Scientist: What is the target, and where does the binder sit?

Colleague: It is an ArsR family transcriptional regulator from Candidatus Bathyarchaeota. The site combines an acidic N-terminal stretch, an aromatic patch and a helix near the C-terminus. Structures and binding effects alike are computed, with no experimental test.

Scientist: The target sequence is MESEHEPGQLEELFGSRSATARILDFMSVFRDYDYNKQDIAENSDVSPRHTATAINKLEKLEIIKKTRTVGVSQMYKFNSENPAAMLLAKFVHELATQECTKLANQEPTNQKIQSLHN

The starting minibinder is MILRLGRYYRNIEAAGDNREALDKLFQEGEPIAERLAAEEPKFTPLQRRIIRLFLKQYRIWQRIKRKNQ

Co-folded model of the target and the binder:
């Protein structure tokens, strides 16, 4: 039985419930928005504590960047100006595309059996 | 339908740095999301995973749009 959370491409590759993987699976898709920490935690299904830790790491690696302050909240954005970050985003989407291509070439076994008996 | 979803993932990646283009893609994708959700039982478990991932991204986009206009 699958969990209620559907793992993204990086989470599937690197491990279930990885905060860094979940955050990158989210932010690499929605690159032209910025977010406070709470937004990131909610959209990535990561605890606030783990979110803060992952953000610090990703910012130091310049994969995400600080953008502006809204009130007391620091906003963050995927760093599309960093070629390493863009390669990561392209990698994530390529994995999803390849998965779709492979699955589109397969018919469900039950559907094939039903088609042959018709 | 799954092959069409693969093209959609490529278009999302290409549009991801352009908020307006991404919004248009997800708005145009609403009928696709509704059809995939309604037809989910007809797909294999592996196909359902990639469908559910797309639906999750669509729900995330809806949340972002609500908060950020």
């Amino acid at each position: 039985m699958e969990s209620e959370h559907e793992p993204g491409q990086l989470e599937e590759l690197f491990g279930s419930r990885s905060a860094t993987a979940r955050i990158l699976d989210f932010m690499s898709v929605f690159r032209d928005y910025d977010y406070n920490k709470q937004d990131i935690a909610e959209n990535s299904d990561v605890s606030p504590r783990h979110t803060a830790t992952a953000i610090n790491k990703l910012e130091k690696l310049e994969i995400i960047k600080k953008t502006r302050t809204v009130g007391v909240s620091q906003m963050y954005k995927f760093n599309s100006e960093n070629p390493a970050a863009m390669l990561l985003a392209k990698f994530v989407h390529e994995l999803a595309t390849q998965e779709c291509t492979k699955l589109a070439n397969q018919e469900p076994t039950n559907q094939k059996i039903q088609s042959l008996h018709n | 339908m799954i092959l069409r979803l693969g093209r959609y993932y490529r278009n999302i990646e290409a549009a991801g740095d352009n908020r307006e283009a991404l919004d248009k893609l997800f708005q145009e994708g609403e009928p696709i999301a509704e059809r995939l959700a309604a037809e989910e039982p007809k797909f294999t478990p592996l196909q359902r995973r990639i469908i559910r991932l797309f639906l999750k991204q669509y729900r995330i986009w809806q949340r972002i749009k609500r908060k950020n206009q």

What happens to affinity when Arg49Tyr+Arg63Thr is introduced into the binder? Arg49 forms salt bridges with target Glu6 and Glu99, and Arg63 hydrogen-bonds to target Asn43.

Colleague: Predicted affinity falls sharply against the starting design, our reference until something beats it. Tyr49 rests on target Glu6, Pro7 and Gly8 without salt bridges, and Thr63 has no lasting contact. Lost charge pairing probably matters, though either edit could be responsible.

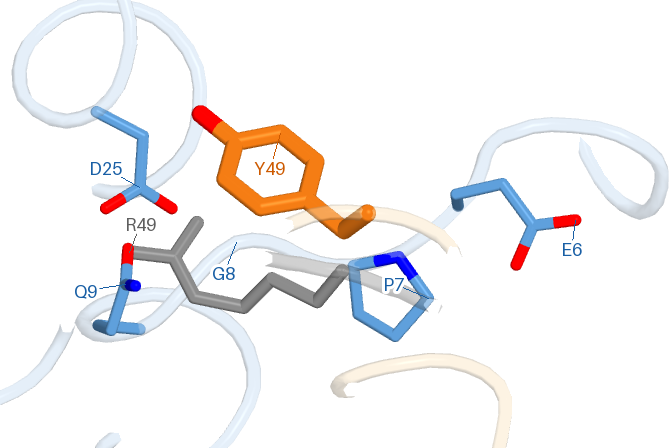
Arg49Tyr near target Glu6, Pro7 and Gly8, with the old binder overlaid on the new pose, old side chain gray, new orange and target residues blue. In every panel, a dashed line is a polar contact in that particular model; the description keeps to bonds found in a majority of the models.

Scientist: Binder Gln47 touches target Leu103 and hydrogen-bonds to its backbone, while binder Lys56 bonds to target His5. Would Gln47Tyr+Lys56Ser be a gain or a loss?

Colleague: A large predicted loss. Tyr47 still touches Leu103 and Ser56 meets target Glu6, but both hydrogen bonds vanish. The binder shifts, losing bonds from its first loop to target Arg31 and Asp32, which may add to the cost.

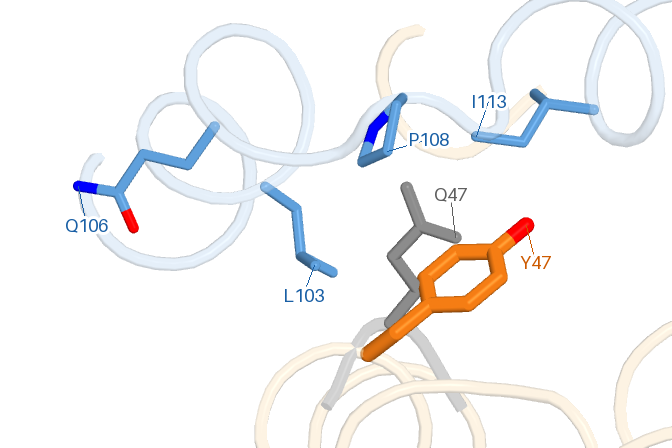
Gln47Tyr near target Leu103, Gln106 and Pro108.

Scientist: Binder Arg19 lies against target Asp32 and Tyr33, hydrogen-bonding to the former. Does Arg19Ser reduce binding?

Colleague: No, predicted binding holds, and the reference stays. Serine touches both residues and also bonds to Asp32, so the long side chain seems dispensable.

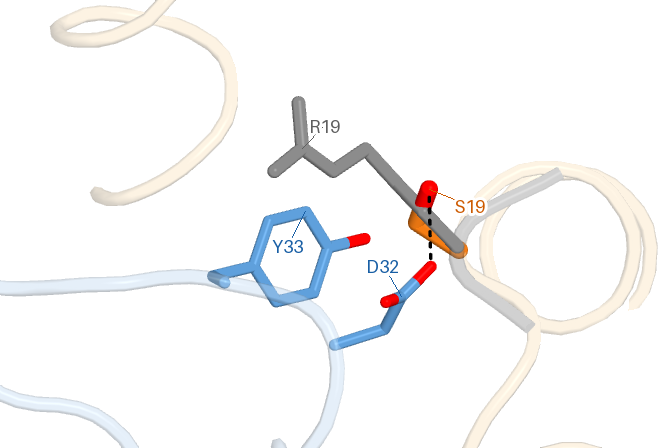
Arg19Ser beside target Asp32 and Tyr33.

Scientist: Binder Ile60 nestles against target Phe26, Phe30 and Asn43. What happens to affinity with Ile60Tyr?

Colleague: Modelled affinity falls steeply. Tyrosine hydrogen-bonds to target Asp45 and the Asn43 backbone but leaves both phenylalanines. Polar bonds apparently cannot replace that nonpolar packing.

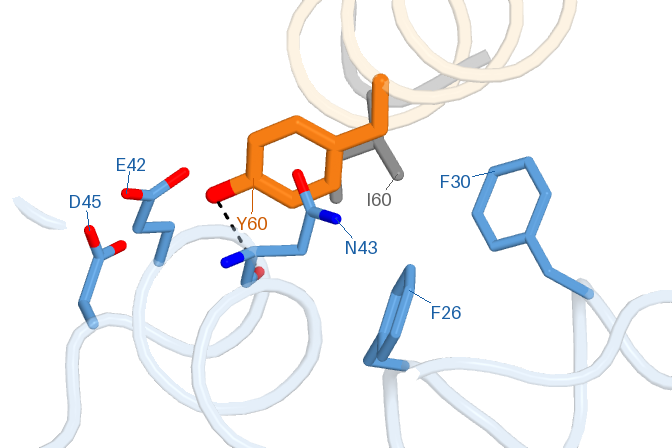
Ile60Tyr with target Phe26, Phe30, Asn43 and Asp45.

Scientist: Binder Glu13 touches target Lys90 and His93, and its backbone bonds to target Arg31. Is Glu13Asp a gain or a loss?

Colleague: A predicted loss. Aspartate keeps those contacts, adding salt bridges to Arg31 and Lys90 and a hydrogen bond to His93. Binder Gln57 leaves target Val29, but the contacts offer no clear explanation.

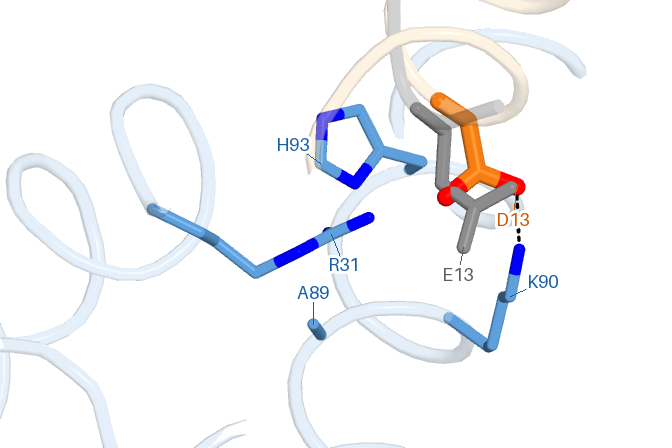
Glu13Asp among target Arg31, Lys90 and His93.

Scientist: Does Arg49Asn+Arg63Pro reduce binding? It replaces the arginines that hold target Glu6, Glu99 and Asn43.

Colleague: Yes, predicted binding drops greatly, and this candidate cannot be placed reliably on the target. Asparagine removes a positive charge and proline probably disrupts the binder's third helix, but their effects are not separated.

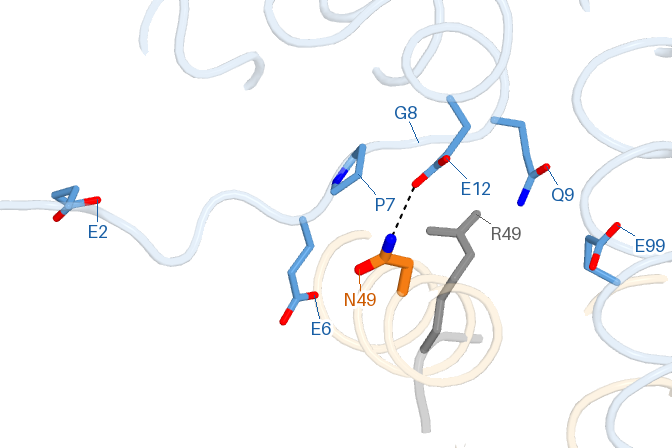
Arg49Asn with target Glu6, Glu12 and Glu99.

Scientist: Arg10, in the binder's first helix, only grazes target Thr97. What does Arg10Val do to affinity?

Colleague: Computed affinity rises, and this candidate becomes the reference. Valine has no persistent target contact, but the binder shifts: its Leu22 reaches target Val29 and its Leu46 target Lys102, while its Ile2 loses packing. The benefit may come from that repositioning.

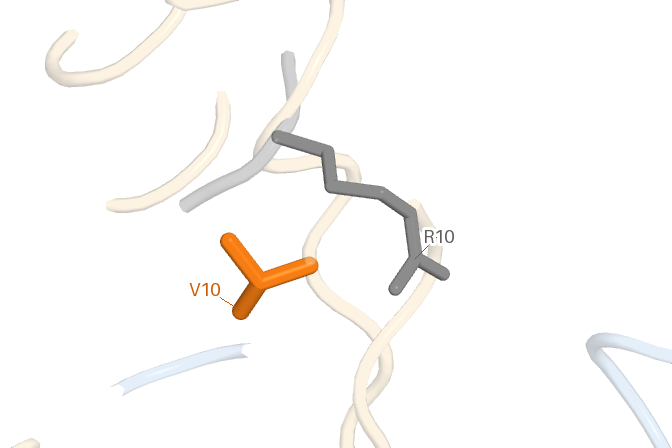
Arg10Val, with the old binder overlaid on the new pose and no target residue close enough to draw.

Scientist: Binder Ile64 sits against target Phe30, Tyr33 and Tyr35. Would Ile64Pro be a gain or a loss?

Colleague: A large predicted loss, with no trustworthy bound arrangement. Proline lacks the backbone hydrogen that a helix needs, so it probably distorts the third helix where it meets the aromatic patch.

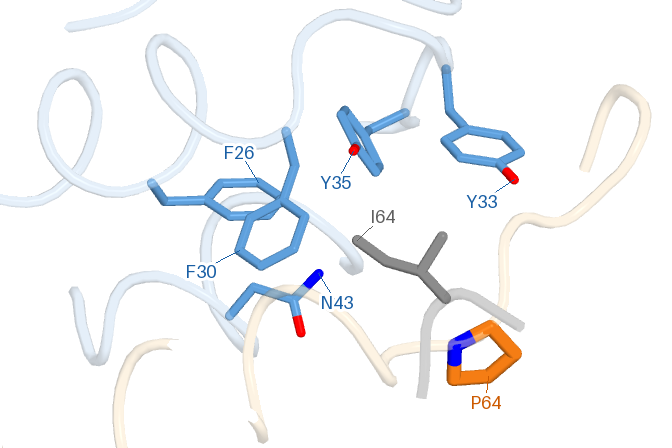
Ile64Pro overlaid on the earlier design's pose, near target Phe30, Tyr33 and Tyr35.

Scientist: Lys42, ending the binder's second helix, makes no lasting target contact. Does Lys42Leu reduce binding?

Colleague: No, it greatly increases predicted binding and joins Arg10Val in the reference. Leucine has no regular partner in this candidate either. The pose changes, with binder Tyr9 bonding to target Gln9 and binder Val10 meeting target His93, so the effect looks indirect.

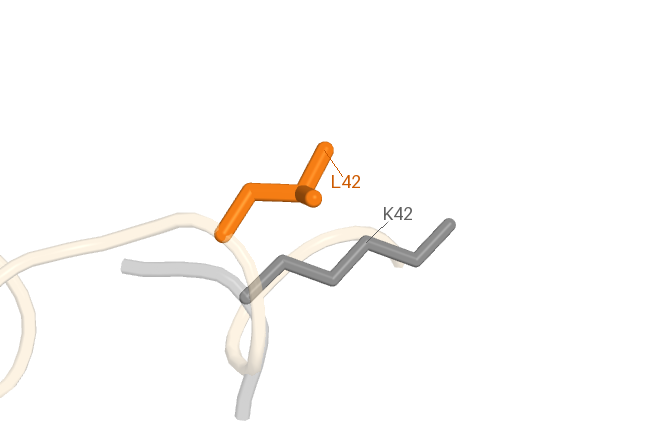
Lys42Leu, with no target residue near enough to show.

Scientist: Binder Leu22 now just brushes target Phe30. What happens to affinity with Leu22Met?

Colleague: Predicted affinity holds steady, so leucine stays. Methionine settles against Phe30 while binder Asp17 loses its hydrogen bond to target Ser80, perhaps an even trade.

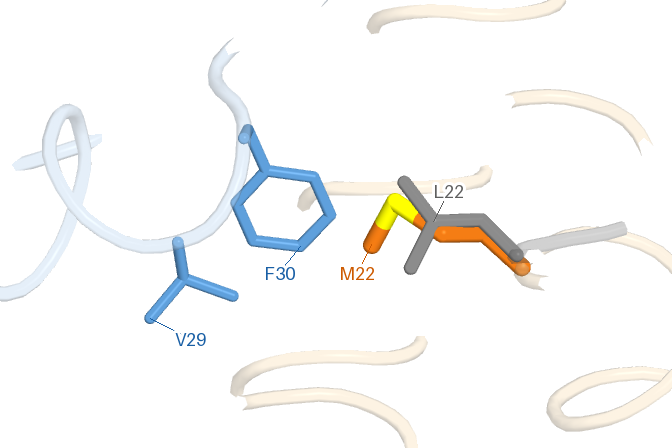
Leu22Met beside target Val29 and Phe30.

Scientist: Binder Arg4 has no consistent partner on the target. Is Arg4Lys a gain or a loss?

Colleague: A large computed loss, despite the conserved charge. Lysine only skims target Lys112, but the binder moves, and its Tyr9 and Val10 lose contacts gained with Lys42Leu. That may explain the drop, though why it moves is unclear.

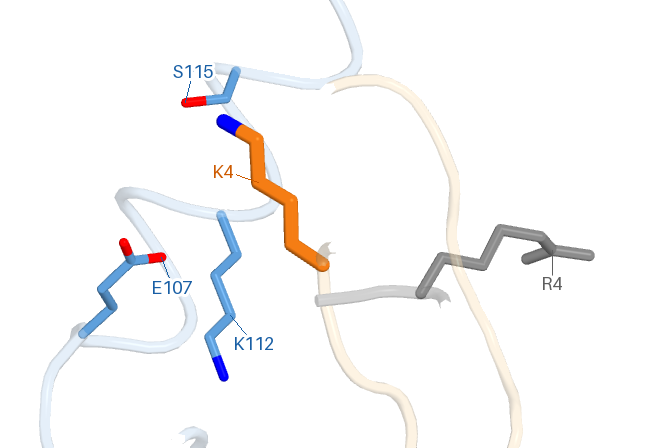
Arg4Lys near target Glu107, Lys112 and Ser115, with the old binder overlaid on the new pose.

Scientist: Does Ile60Val reduce binding? The isoleucine still contacts target Phe26, Phe30 and Asn43.

Colleague: No, modelled binding holds, and the reference is unchanged. Unlike tyrosine, valine keeps all those partners, suggesting that a smaller nonpolar side chain suffices.

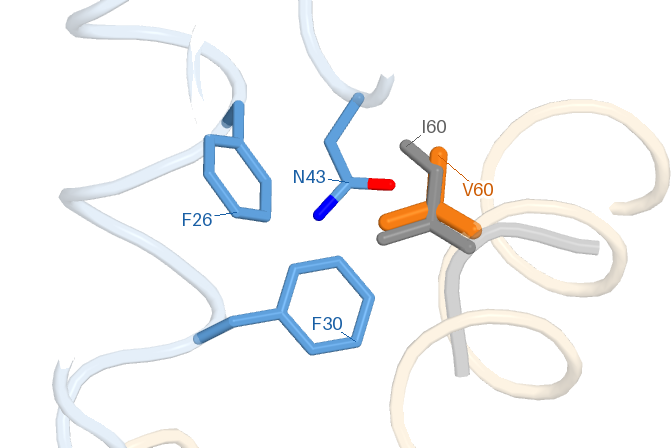
Ile60Val against target Phe26, Phe30 and Asn43.

Scientist: What happens to affinity with Arg4Gln+Gln57Lys? Binder Arg4 has no firm target contact, and Gln57 touches target Phe30.

Colleague: Expected affinity stays level, and neither edit is kept. Gln4 remains unengaged, while Lys57 touches target Val29 as well as Phe30. Contacts gained and lost elsewhere may cancel. Arginine does not seem essential at position 4, at least in this pairing.

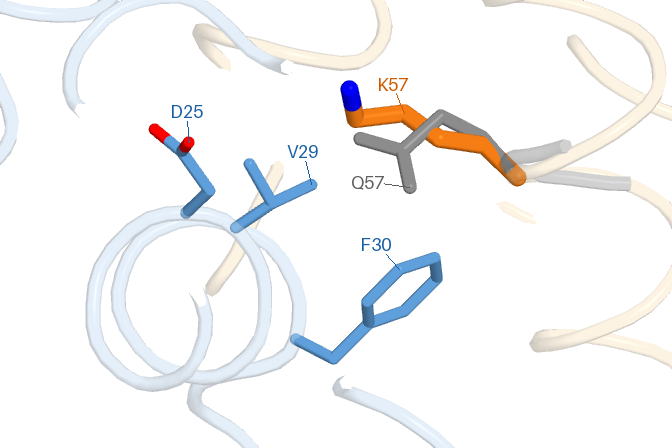
Gln57Lys near target Asp25, Val29 and Phe30.

Scientist: Binder Glu13 now rests on target His93 and Ala96, while binder Gln47 touches target Leu103 and bonds to target Glu107. Would Glu13Ile+Gln47Glu be a gain or a loss?

Colleague: A predicted gain, and both edits enter the reference. Ile13 fits against target Val29, Val92 and His93, with a backbone bond to target Arg31. Glu47 keeps Leu103 and hydrogen-bonds to the side chain and backbone of target Thr109. Isoleucine plausibly suits the nonpolar valines, and glutamate accepts hydrogen bonds well, but neither edit can be credited alone.

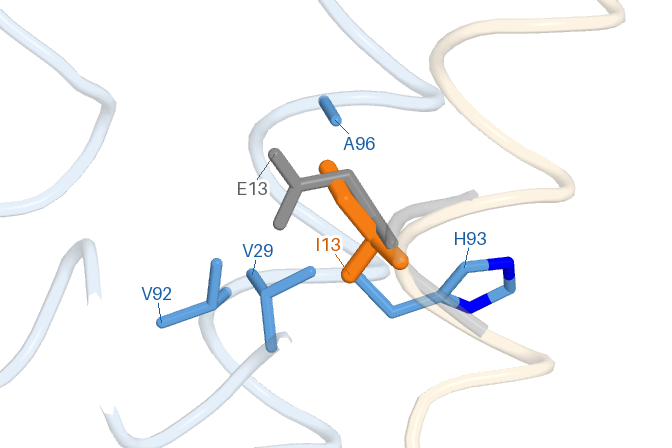
Glu13Ile among target Val29, Val92, His93 and Ala96.

Scientist: Binder Trp61 leans on target Phe30 and Tyr33. Does Trp61Met reduce binding?

Colleague: No, binding is predicted to hold, and tryptophan stays. Methionine reaches the same rings, so nonpolar contact seems to matter more here than aromaticity.

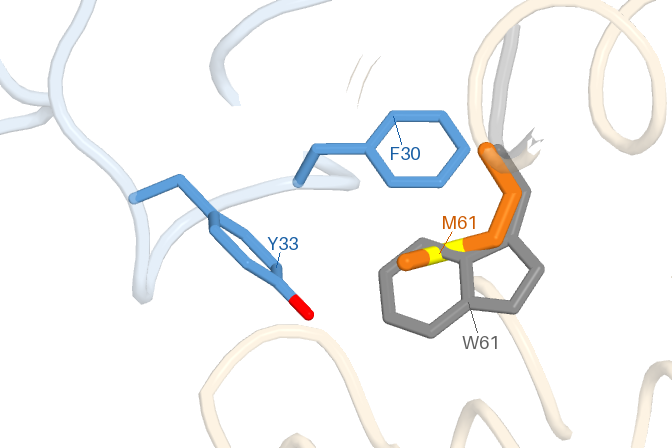
Trp61Met beside target Phe30 and Tyr33.

Scientist: Binder Arg19 forms a salt bridge with target Asp32, as binder Lys67 does with target Asp39 and Glu42. What does Arg19Gln+Lys67Ala do to affinity?

Colleague: Computed affinity holds steady, leaving the reference as it is. Gln19 hydrogen-bonds to Asp32 and still touches target Tyr33, while Ala67 loses contact. Those salt bridges may add little, or a regained backbone bond between binder Gly16 and target Asp32 may compensate.

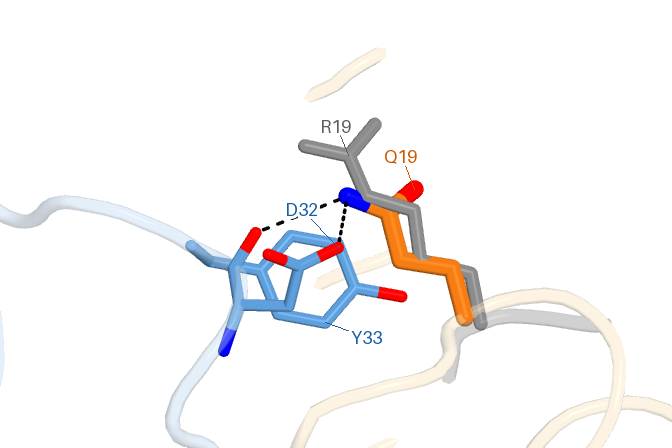
Arg19Gln next to target Asp32 and Tyr33.

Scientist: Binder Ile12 and Leu36 scarcely reach target Val29 and Asn110, respectively. Is Ile12Trp+Leu36Gln a gain or a loss?

Colleague: A large predicted loss. Trp12 still only grazes Val29, Gln36 has no stable contact, and binder Leu22 and Trp61 lose some packing on the aromatic patch. Added bulk or polarity may disturb the binder's own core, though the interface contacts cannot establish that.

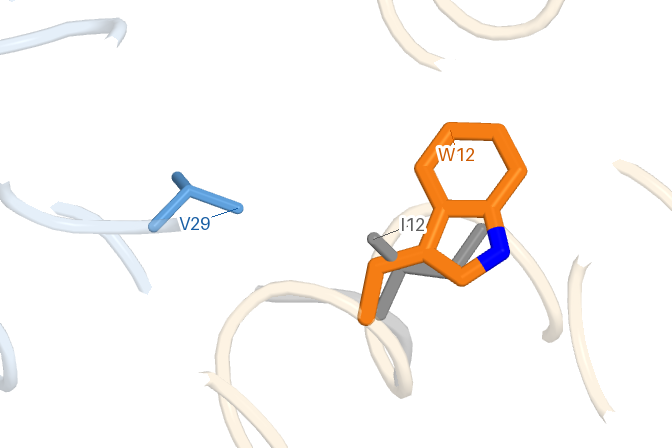
Ile12Trp near target Val29.

Scientist: Does Arg49Asp+Ile60Trp reduce binding? Arg49 still pairs with target Glu6 and Glu99, and Ile60 touches target Phe26, Phe30 and Asn43.

Colleague: Yes, it reduces predicted binding. Asp49 puts negative charge beside target Glu6, Glu12 and Glu99. Trp60 keeps isoleucine's partners and adds target Asp25. Repulsion is the likelier cause, although the edits are not isolated.

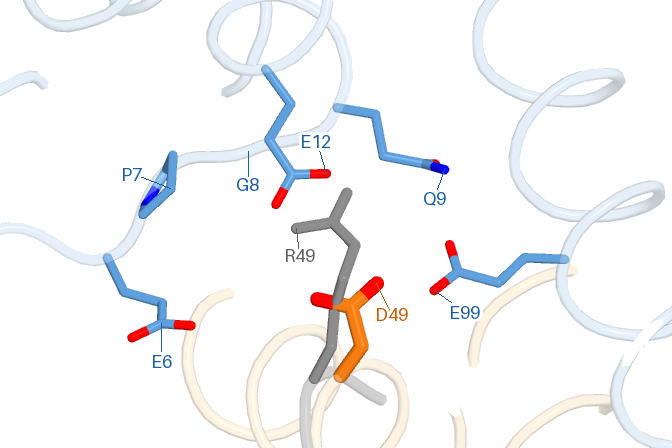
Arg49Asp among target Glu6, Glu12 and Glu99.

Scientist: Which design is best overall?

Colleague: The one carrying Arg10Val+Glu13Ile+Lys42Leu+Gln47Glu. It is predicted to bind far better than the start, with a confidently modelled interface. Its sequence is MILRLGRYYVNIIAAGDNREALDKLFQEGEPIAERLAAEEPLFTPLERRIIRLFLKQYRIWQRIKRKNQ

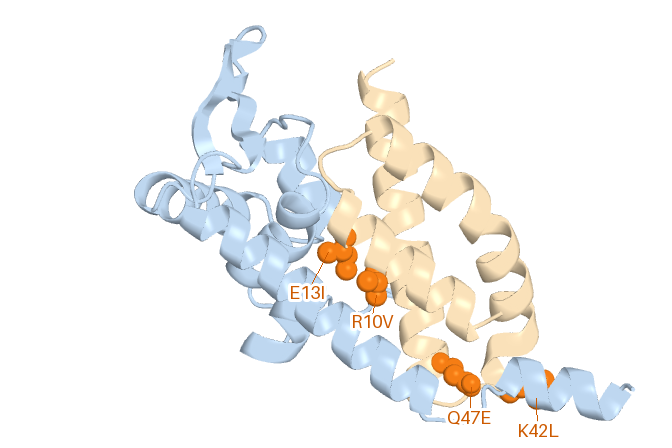
The whole final complex, target pale blue and binder pale orange, with side chains that differ from the start as orange spheres.

Scientist: So what does this target want from a binder?

Colleague: The predictions favor nonpolar side chains at binder positions 60, 61 and 64, on an intact helix covering target Phe26, Phe30, Tyr33 and Tyr35. Valine serves at 60 and methionine at 61. They also favor arginine at 49, facing target Glu6 and Glu99, although every replacement there comes with a second edit.

Isoleucine at 13, against target Val29 and Val92, is favored together with glutamate at 47, bonding to target Thr109. Valine at 10 and leucine at 42 seem to help through the pose, and in the final model they touch target His93 and Ile113, respectively. Binder positions 19 and 67 tolerate losing their charge.

The predictions argue against proline in the third helix, negative charge at 49, aspartate at 13, and trading nonpolar packing at 60 for hydrogen bonds. They also urge care at binder positions 4, 12 and 36, where edits can be costly despite little contact with the target.